# Nanobody binding at the strands and loops of a bacterial conserved domain protein

The binder, a nanobody of 112 residues, covered a surface formed by strands and neighbouring loops on its target, a bacterial conserved domain protein. The target's N-terminal strand offered an exposed backbone edge and several nonpolar side chains, while a nearby loop carried acidic residues, a histidine and prolines.

Target sequence: MQLRYPIDLTIEEYNEQKAWEHAELDHCPFHPEGGCDLARHGTYPRKFPEYCLVPRWYCPSAHKTISLLPDFLASRFPEL

Starting binder: EVQLVESGGGLVQAGGSLRLSCVASGIGADVDNMAWYRQPPGNERDWVATISRKQILYADSVKGRFTVSRDNAKNTLYLQMNSLEPEDTATYYCWDWDRKIWGQGTLVTVSS

Predicted structure:
């Protein structure tokens, strides 16, 4: 699942600041009332428009990853 | 105790716009950490957007068309919905992440 992340940074500023390290996802969209162990799950690379890292979380109860996708990146389907 | 009440739903043609409101009322009410969910007819509730103290997040399907905002002075959460499509037809609910309460919902019907 890719969540759109309106960030007030260019991709260059994002990379310079390593903004994926400071991204937060406090709540699971699949489990609004809780009961899942949503956890940070590393990053994955994107190469276009230039190289950057995208932060991921994993929800064990849904067996799904959740990515925070900065606005300067295009969406991808299916989400894996 | 805090209660959430949505309003602003109705019938609108495809391509149209609506603005939904969610008013939080009661002692200690705030809209600091909120979300919009929607339930299409015959389907489960789907996440639409989050507005927390630190960030705003959107579902990919509504990004660029929907804008979430709040007015803390009025304890009110808003959802501005533009370029509405028939697939946006649903009951829209506000949700409080901190208090774990739902509003009662407001129906949006988008006709082709």
């Amino acid at each position: 699942m890719q969540l759109r992340y309106p960030i007030d940074l260019t991709i260059e500023e994002y990379n310079e600041q390593k903004a994926w390290e400071h991204a937060e996802l406090d709540h699971c969209p699949f489990h609004p009332e809780g009961g899942c162990d949503l956890a940070r799950h590393g990053t994955y690379p994107r190469k276009f428009p230039e190289y950057c890292l995208v932060p991921r979380w994993y929800c064990p109860s849904a067996h799904k990853t959740i990515s925070l996708l900065p606005d300067f990146l295009a969406s991808r389907f299916p989400e894996l | 105790e805090v209660q959430l009440v949505e309003s602003g739903g109705g019938l609108v043609q495809a391509g149209g716009s609506l603005r939904l409101s969610c008013v939080a009322s009661g002692i200690g009410a705030d809209v600091d950490n909120m979300a919009w969910y929607r339930q299409p007819p015959g389907n489960e509730r789907d996440w639409v957007a989050t507005i927390s103290r630190k960030q705003i997040l959107y579902a990919d399907s509504v990004k660029g068309r929907f804008t979430v905002s709040r007015d803390n002075a009025k304890n009110t959460l808003y959802l501005q919905m533009n370029s509405l499509e028939p697939e946006d037809t649903a009951t829209y609910y506000c949700w409080d992440w901190d208090r774990k309460i739902w509003g009662q919902g407001t129906l949006v019907t988008v006709s082709s």

All structures and binding changes were computed predictions, not measurements. Residues were numbered sequentially along each chain, without an antibody numbering scheme.

In the starting model, the binder's CDR2 lay along the N-terminal strand and reached the loop at target Glu24. CDR1, CDR3 and several framework aromatics met that loop around target His27 and Pro32.

## CDR2 and its neighbours along the strand

Introducing Ile56 to Val and Tyr58 to Trp in CDR2 was predicted to raise binding. Binder Tyr58 had made a backbone hydrogen bond with target Arg4 and rested against Pro6. Trp kept both contacts and also spread over target Arg4, Tyr5 and Asp71, while binder Asp60 gained a backbone hydrogen bond with target Gln2. Position 56 only grazed the strand before and after, so the larger ring was the likelier contributor, although the mutations were not separated. This design became the running best.

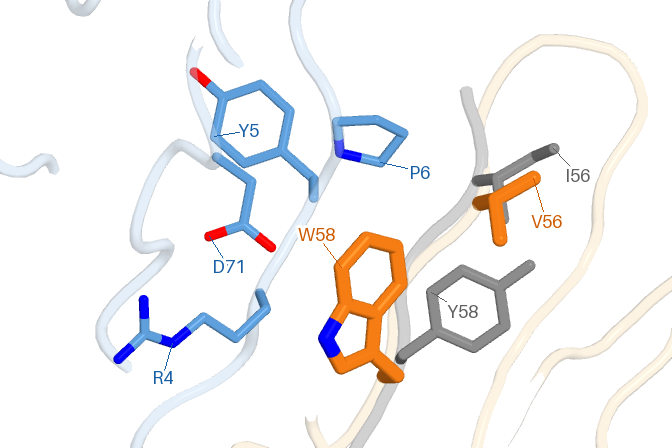
Tyr58 to Trp and Ile56 to Val, with old side chains in gray, new ones in orange and target Arg4, Tyr5, Pro6 and Asp71 in blue. Dashes in these pictures mark polar contacts in a single prediction; some don't hold up in repeat predictions, and the text doesn't count them.

The modelled complex bearing Gln55 to Arg and Trp58 to Tyr was likely looser than that of the running best. Binder Gln55 had hydrogen bonded to the backbone of target Glu24, whereas Arg found no lasting partner despite the nearby acids. Tyr58 held only its backbone bond. Either loss could have mattered, and neither mutation was kept.

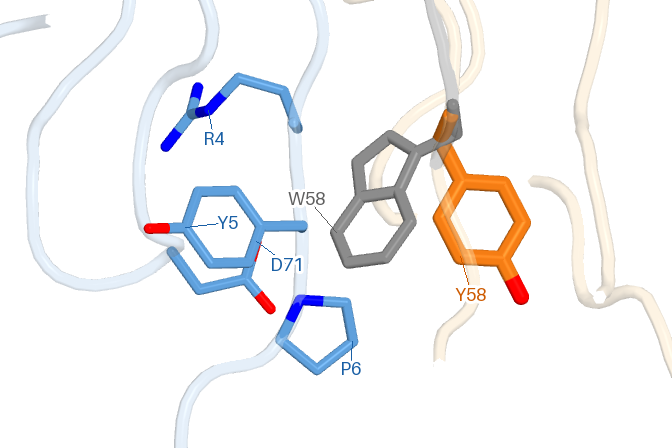
Trp58 to Tyr beside target Arg4, Tyr5, Pro6 and Asp71.

In the design with Lys54 to Thr and Trp58 to Tyr, predicted engagement with the target faded sharply. Binder Lys54 had formed a salt bridge with target Glu24, which a short, neutral Thr cannot make. The binder could not be placed reliably, leaving its new contacts unknown, and the running best stood.

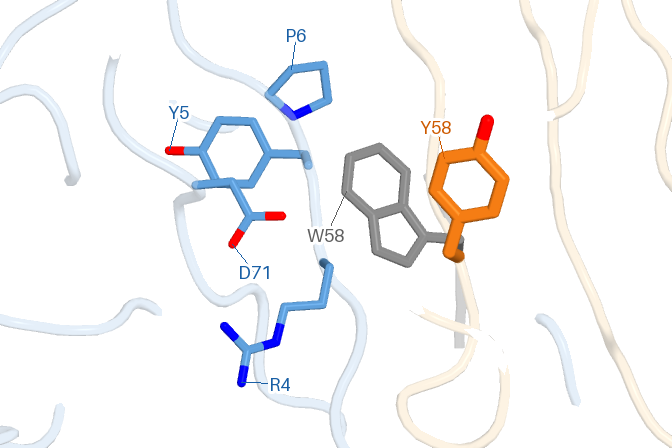
Trp58 to Tyr, laid onto the earlier design's pose, near target Arg4, Tyr5, Pro6 and Asp71.

With Asn33 to Gly in CDR1 and Trp58 to Phe, computed binding came out far weaker than for the running best. Gly, lacking a side chain, lost the hydrogen bond to target His27. Phe kept the backbone bond, but its smaller ring covered only target Pro6. The design gave up contact at both loop and strand, and was dropped.

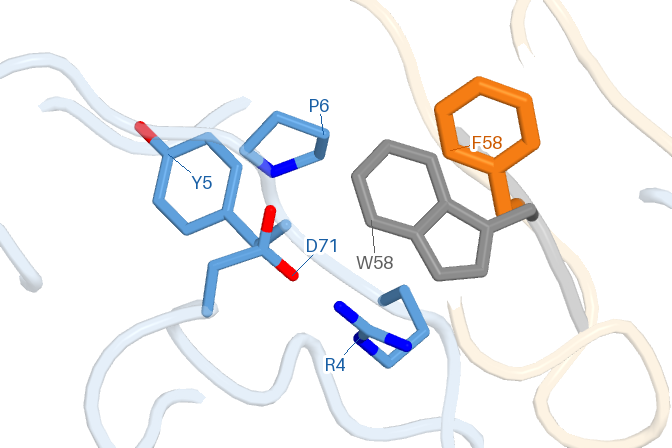
Trp58 to Phe beside target Arg4, Tyr5, Pro6 and Asp71.

Leu57 to Val with Trp58 to Tyr seemed to diminish predicted affinity. Binder Leu57 had leaned on target Tyr5, and the shorter Val met Leu68 instead, while the packing of binder residue 58 shrank to target Pro6. The smaller side chains probably filled this surface less well, and neither was retained.

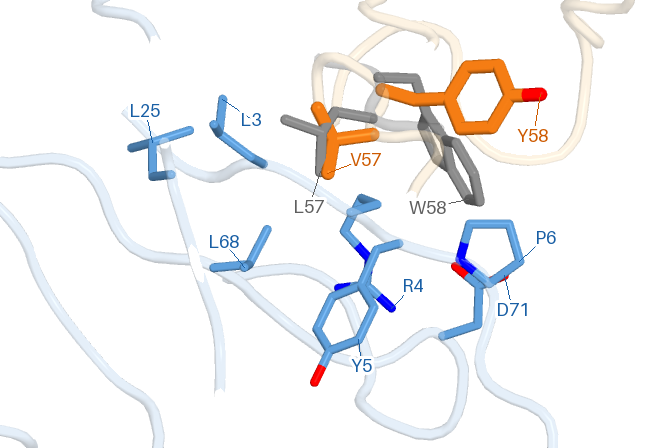
Trp58 to Tyr and Leu57 to Val among target residues including Tyr5, Pro6 and Leu68.

## The acidic loop

Lys54 to Arg with Ala59 to Ile, both in CDR2, may have made the binder more potent at binding than the running best, according to the prediction. Lys had paired with target Glu24 alone, while the broader charged group of Arg bridged to both Glu24 and Asp26. Ala had only brushed target Gln2, whereas Ile settled against Met1. Charge pairing, nonpolar contact or both could have explained the gain. Both mutations joined Val56 and Trp58 in the running best.

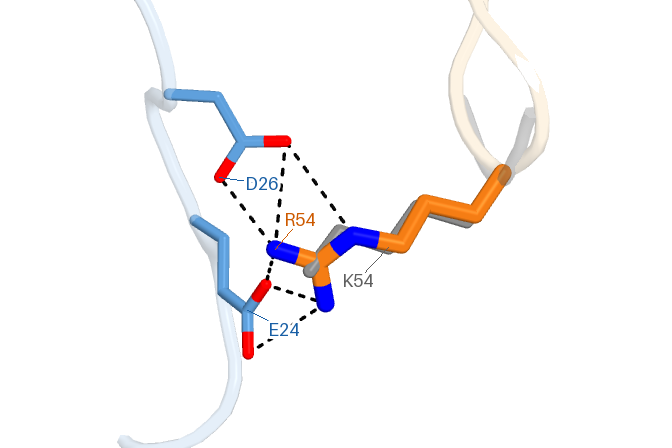
Lys54 to Arg beside target Glu24 and Asp26.

Introducing Val56 to Pro, together with Trp97 to Tyr in CDR3, was expected to lower binding. Both positions kept their target partners, Pro6 for residue 56 and His27 and Pro32 for residue 97. Some contacts appeared elsewhere, but binder Leu57 lost target Leu68 and binder Ile59 lost target Met1. Proline's constrained backbone may have shifted CDR2, though the contacts did not settle the cause. The running best was unchanged.

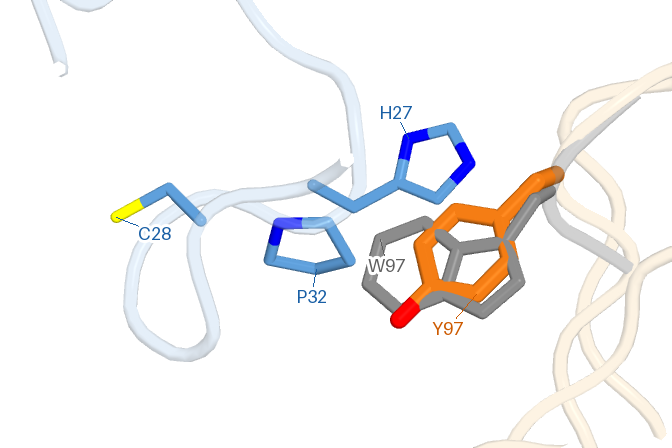
Trp97 to Tyr beside target His27, Cys28 and Pro32.

## The middle of the strand

The complex bearing Val56 to Ile and Trp58 to Tyr was predicted to be much looser than that of the running best. These mutations restored two starting residues. Val had by now been resting on target Pro6, whereas Ile only skimmed the strand, and Tyr lost the packing against target Arg4, Tyr5 and Asp71. The result supported binder Val56 and Trp58 as a pair, and both stayed.

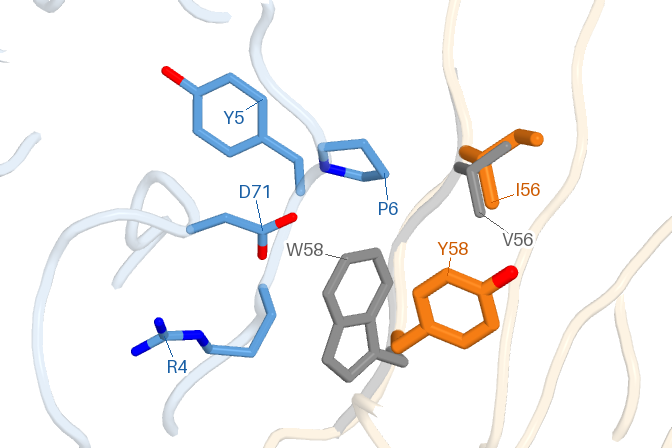
Trp58 to Tyr and Val56 to Ile near target Arg4, Tyr5, Pro6 and Asp71.

For Val56 to Ile with Leu57 to Asp, modelled engagement fell steeply. Binder Leu57 had sat against target Tyr5 and Leu68, a largely nonpolar patch where burying a carboxylate would probably be costly. No dependable structure emerged to support that explanation, and the design was set aside.

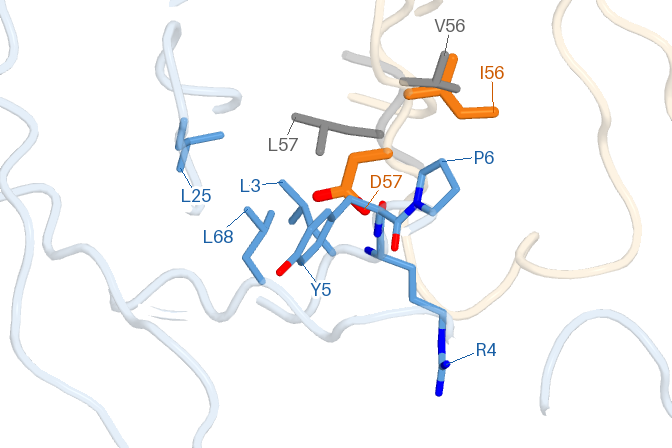
Leu57 to Asp and Val56 to Ile, laid onto the earlier design's pose, near target Tyr5, Pro6 and Leu68.

With Trp58 to Tyr and, in CDR3, Trp95 to Tyr, predicted binding came out far weaker than for the running best. Binder Tyr95 stayed on target Pro32 and added a hydrogen bond to its backbone, but lost Glu33. The ring of binder Tyr58 again covered only target Pro6. Added hydrogen bonding apparently did not repay the lost aromatic surface, so both tryptophans remained.

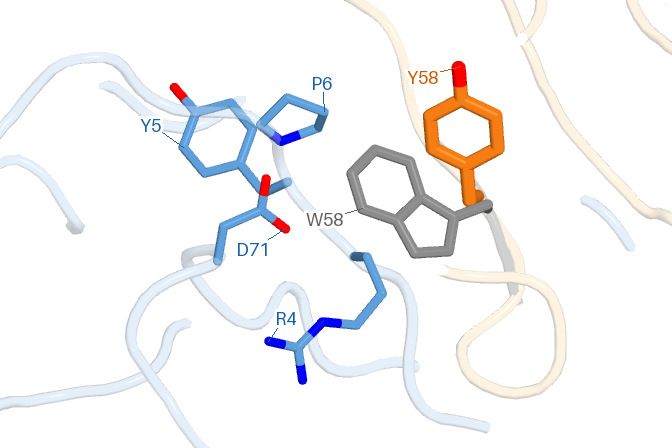
Trp58 to Tyr against target Arg4, Tyr5, Pro6 and Asp71.

## The loop from target Glu24 to Pro32

Arg54 to Val with Leu57 to Val seemed to diminish computed affinity greatly. Binder Val54 lost the salt bridges to target Glu24 and Asp26, and binder Val57 touched target Leu3 in place of Tyr5 and Leu68. Lost charge pairing and altered packing plausibly both contributed. Neither mutation was carried forward.

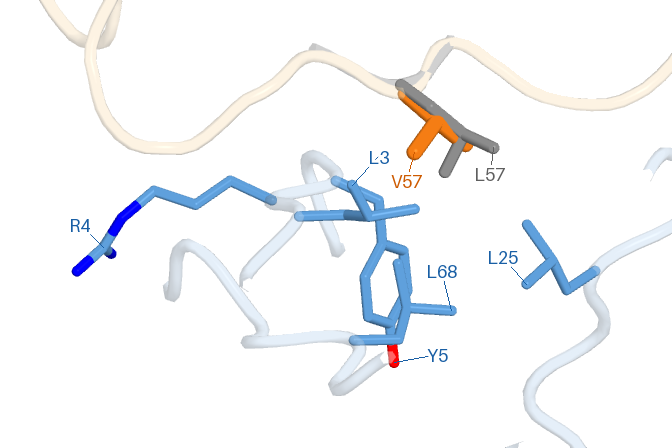
Leu57 to Val among target Leu3, Arg4, Tyr5, Leu25 and Leu68.

Arg54 to Tyr with Trp97 to His was predicted to render the binder far less potent at binding than the running best. Tyr54 made no stable contact with the target's acids, suggesting that bulk could not replace positive charge. Binder His97 still met target His27 but no longer reached Pro32, and binder Ile59 lost target Met1. This design was also dropped.

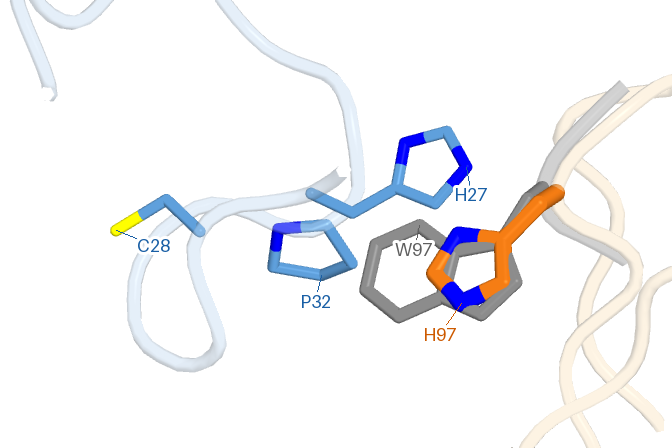
Trp97 to His beside target His27, Cys28 and Pro32.

Introducing Asn33 to Asp and Trp97 to Tyr was predicted to raise binding. Binder Asp33 kept the hydrogen bond to target His27 and now also pressed against that residue. Binder Tyr97 still spanned target His27 and Pro32, and binder Trp95 gained a hydrogen bond to the backbone of that proline. A carboxylate is a good partner for histidine, which may have helped. Tyr97 had earlier accompanied Pro56 in a poorer design, so its own effect remained unclear. Both mutations entered the running best.

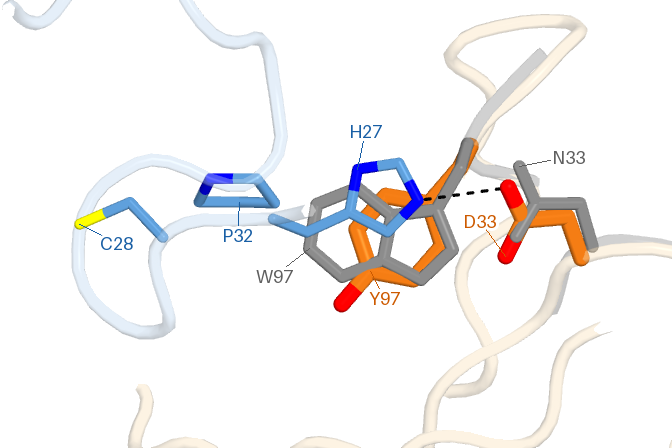
Trp97 to Tyr and Asn33 to Asp near target His27, Cys28 and Pro32.

## The strand around target Tyr5 and Pro6

The modelled complex bearing Leu57 to Val and Trp58 to Tyr was likely looser than that of the new running best. Val kept target Leu68 but lost Tyr5, and the ring at binder position 58 retreated to target Pro6. The pair fared as it had before, suggesting that the intervening mutations had not made this packing dispensable. It was not kept.

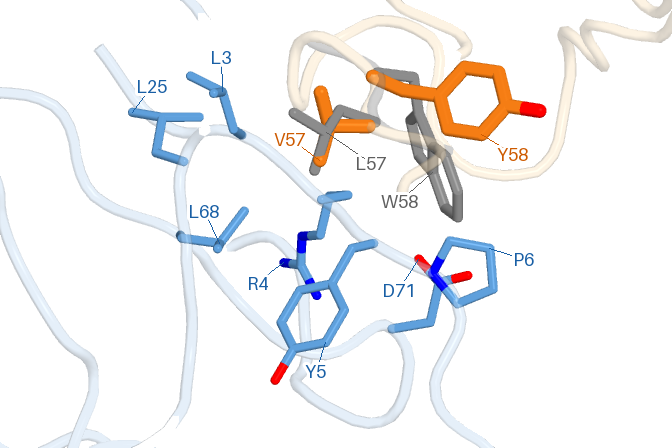
Trp58 to Tyr and Leu57 to Val beside target residues including Tyr5, Pro6 and Leu68.

In the design with Gln55 to Ile and Trp58 to Tyr, expected engagement weakened greatly. The Ile side chain could not hydrogen bond to the backbone of target Glu24 and scarcely reached Tyr5, while binder Tyr58 again covered less of the strand. As with Arg at position 55, losing the polar contact probably added to the cost. The running best held.

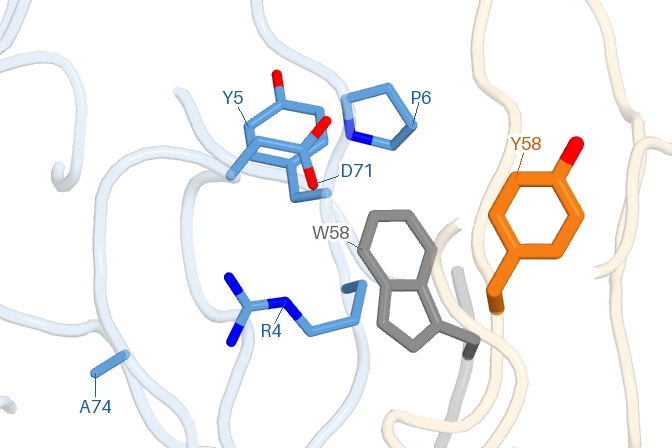
Trp58 to Tyr near target Arg4, Tyr5, Pro6, Asp71 and Ala74.

With Val56 to Ile and Trp58 to Pro, computed binding came out far weaker than for the running best. Pro retained a backbone hydrogen bond and packing with target Arg4, but left Tyr5, Pro6 and Asp71. Binder Ile56 hardly met target Pro6, and binder Leu57 lost target Tyr5. Backbone pairing apparently could not compensate for the missing side-chain contacts, and neither mutation was adopted.

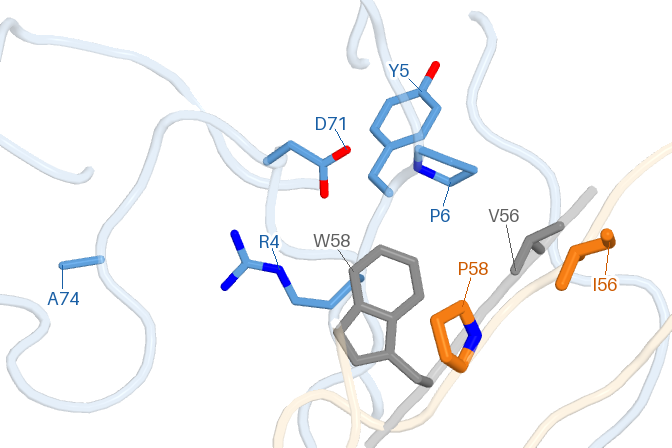
Trp58 to Pro and Val56 to Ile near target Arg4, Tyr5, Pro6, Asp71 and Ala74.

## The whole interface

The best design overall carried Asn33 to Asp, Lys54 to Arg, Ile56 to Val, Tyr58 to Trp, Ala59 to Ile and Trp97 to Tyr. Its interface was modelled with confidence, and its predicted binding was far better than that of the starting binder.

Final binder: EVQLVESGGGLVQAGGSLRLSCVASGIGADVDDMAWYRQPPGNERDWVATISRRQVLWIDSVKGRFTVSRDNAKNTLYLQMNSLEPEDTATYYCWDYDRKIWGQGTLVTVSS

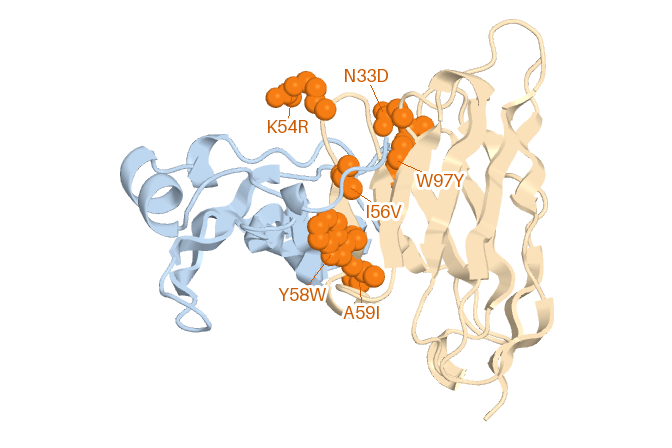
The final complex, with the target in pale blue, the binder in pale orange and side chains that differ from the start as orange spheres.

Along the strand, the predictions favored backbone pairing backed by broad side-chain coverage. Binder Trp58 spanned target Arg4, Tyr5, Pro6 and Asp71, and every design that replaced it fared worse, although each carried a second mutation. Around it, the nonpolar binder residues Val56, Leu57 and Ile59 covered target Pro6, Tyr5, Leu68 and Met1.

At the loop, they favored a positive side chain at binder position 54 and a hydrogen-bonding Gln at 55, both facing target Glu24. The additional bridge to target Asp26 was absent from the final model. Target His27 suited a small polar partner such as Asp at binder position 33, and target Pro32 was well served by aromatics at binder positions 95 and 97, with Trp at the former and Tyr or Trp at the latter. The binder's framework residues Tyr37, Trp47 and Trp102 also made contact but were never varied.

With the caution that mutations always came in pairs, the predictions argued against smaller residues at binder position 58, neutral ones at 54, shorter or acidic ones at 57, Pro or Ile at 56, His at 97, and losing the hydrogen bonds from 33 and 55.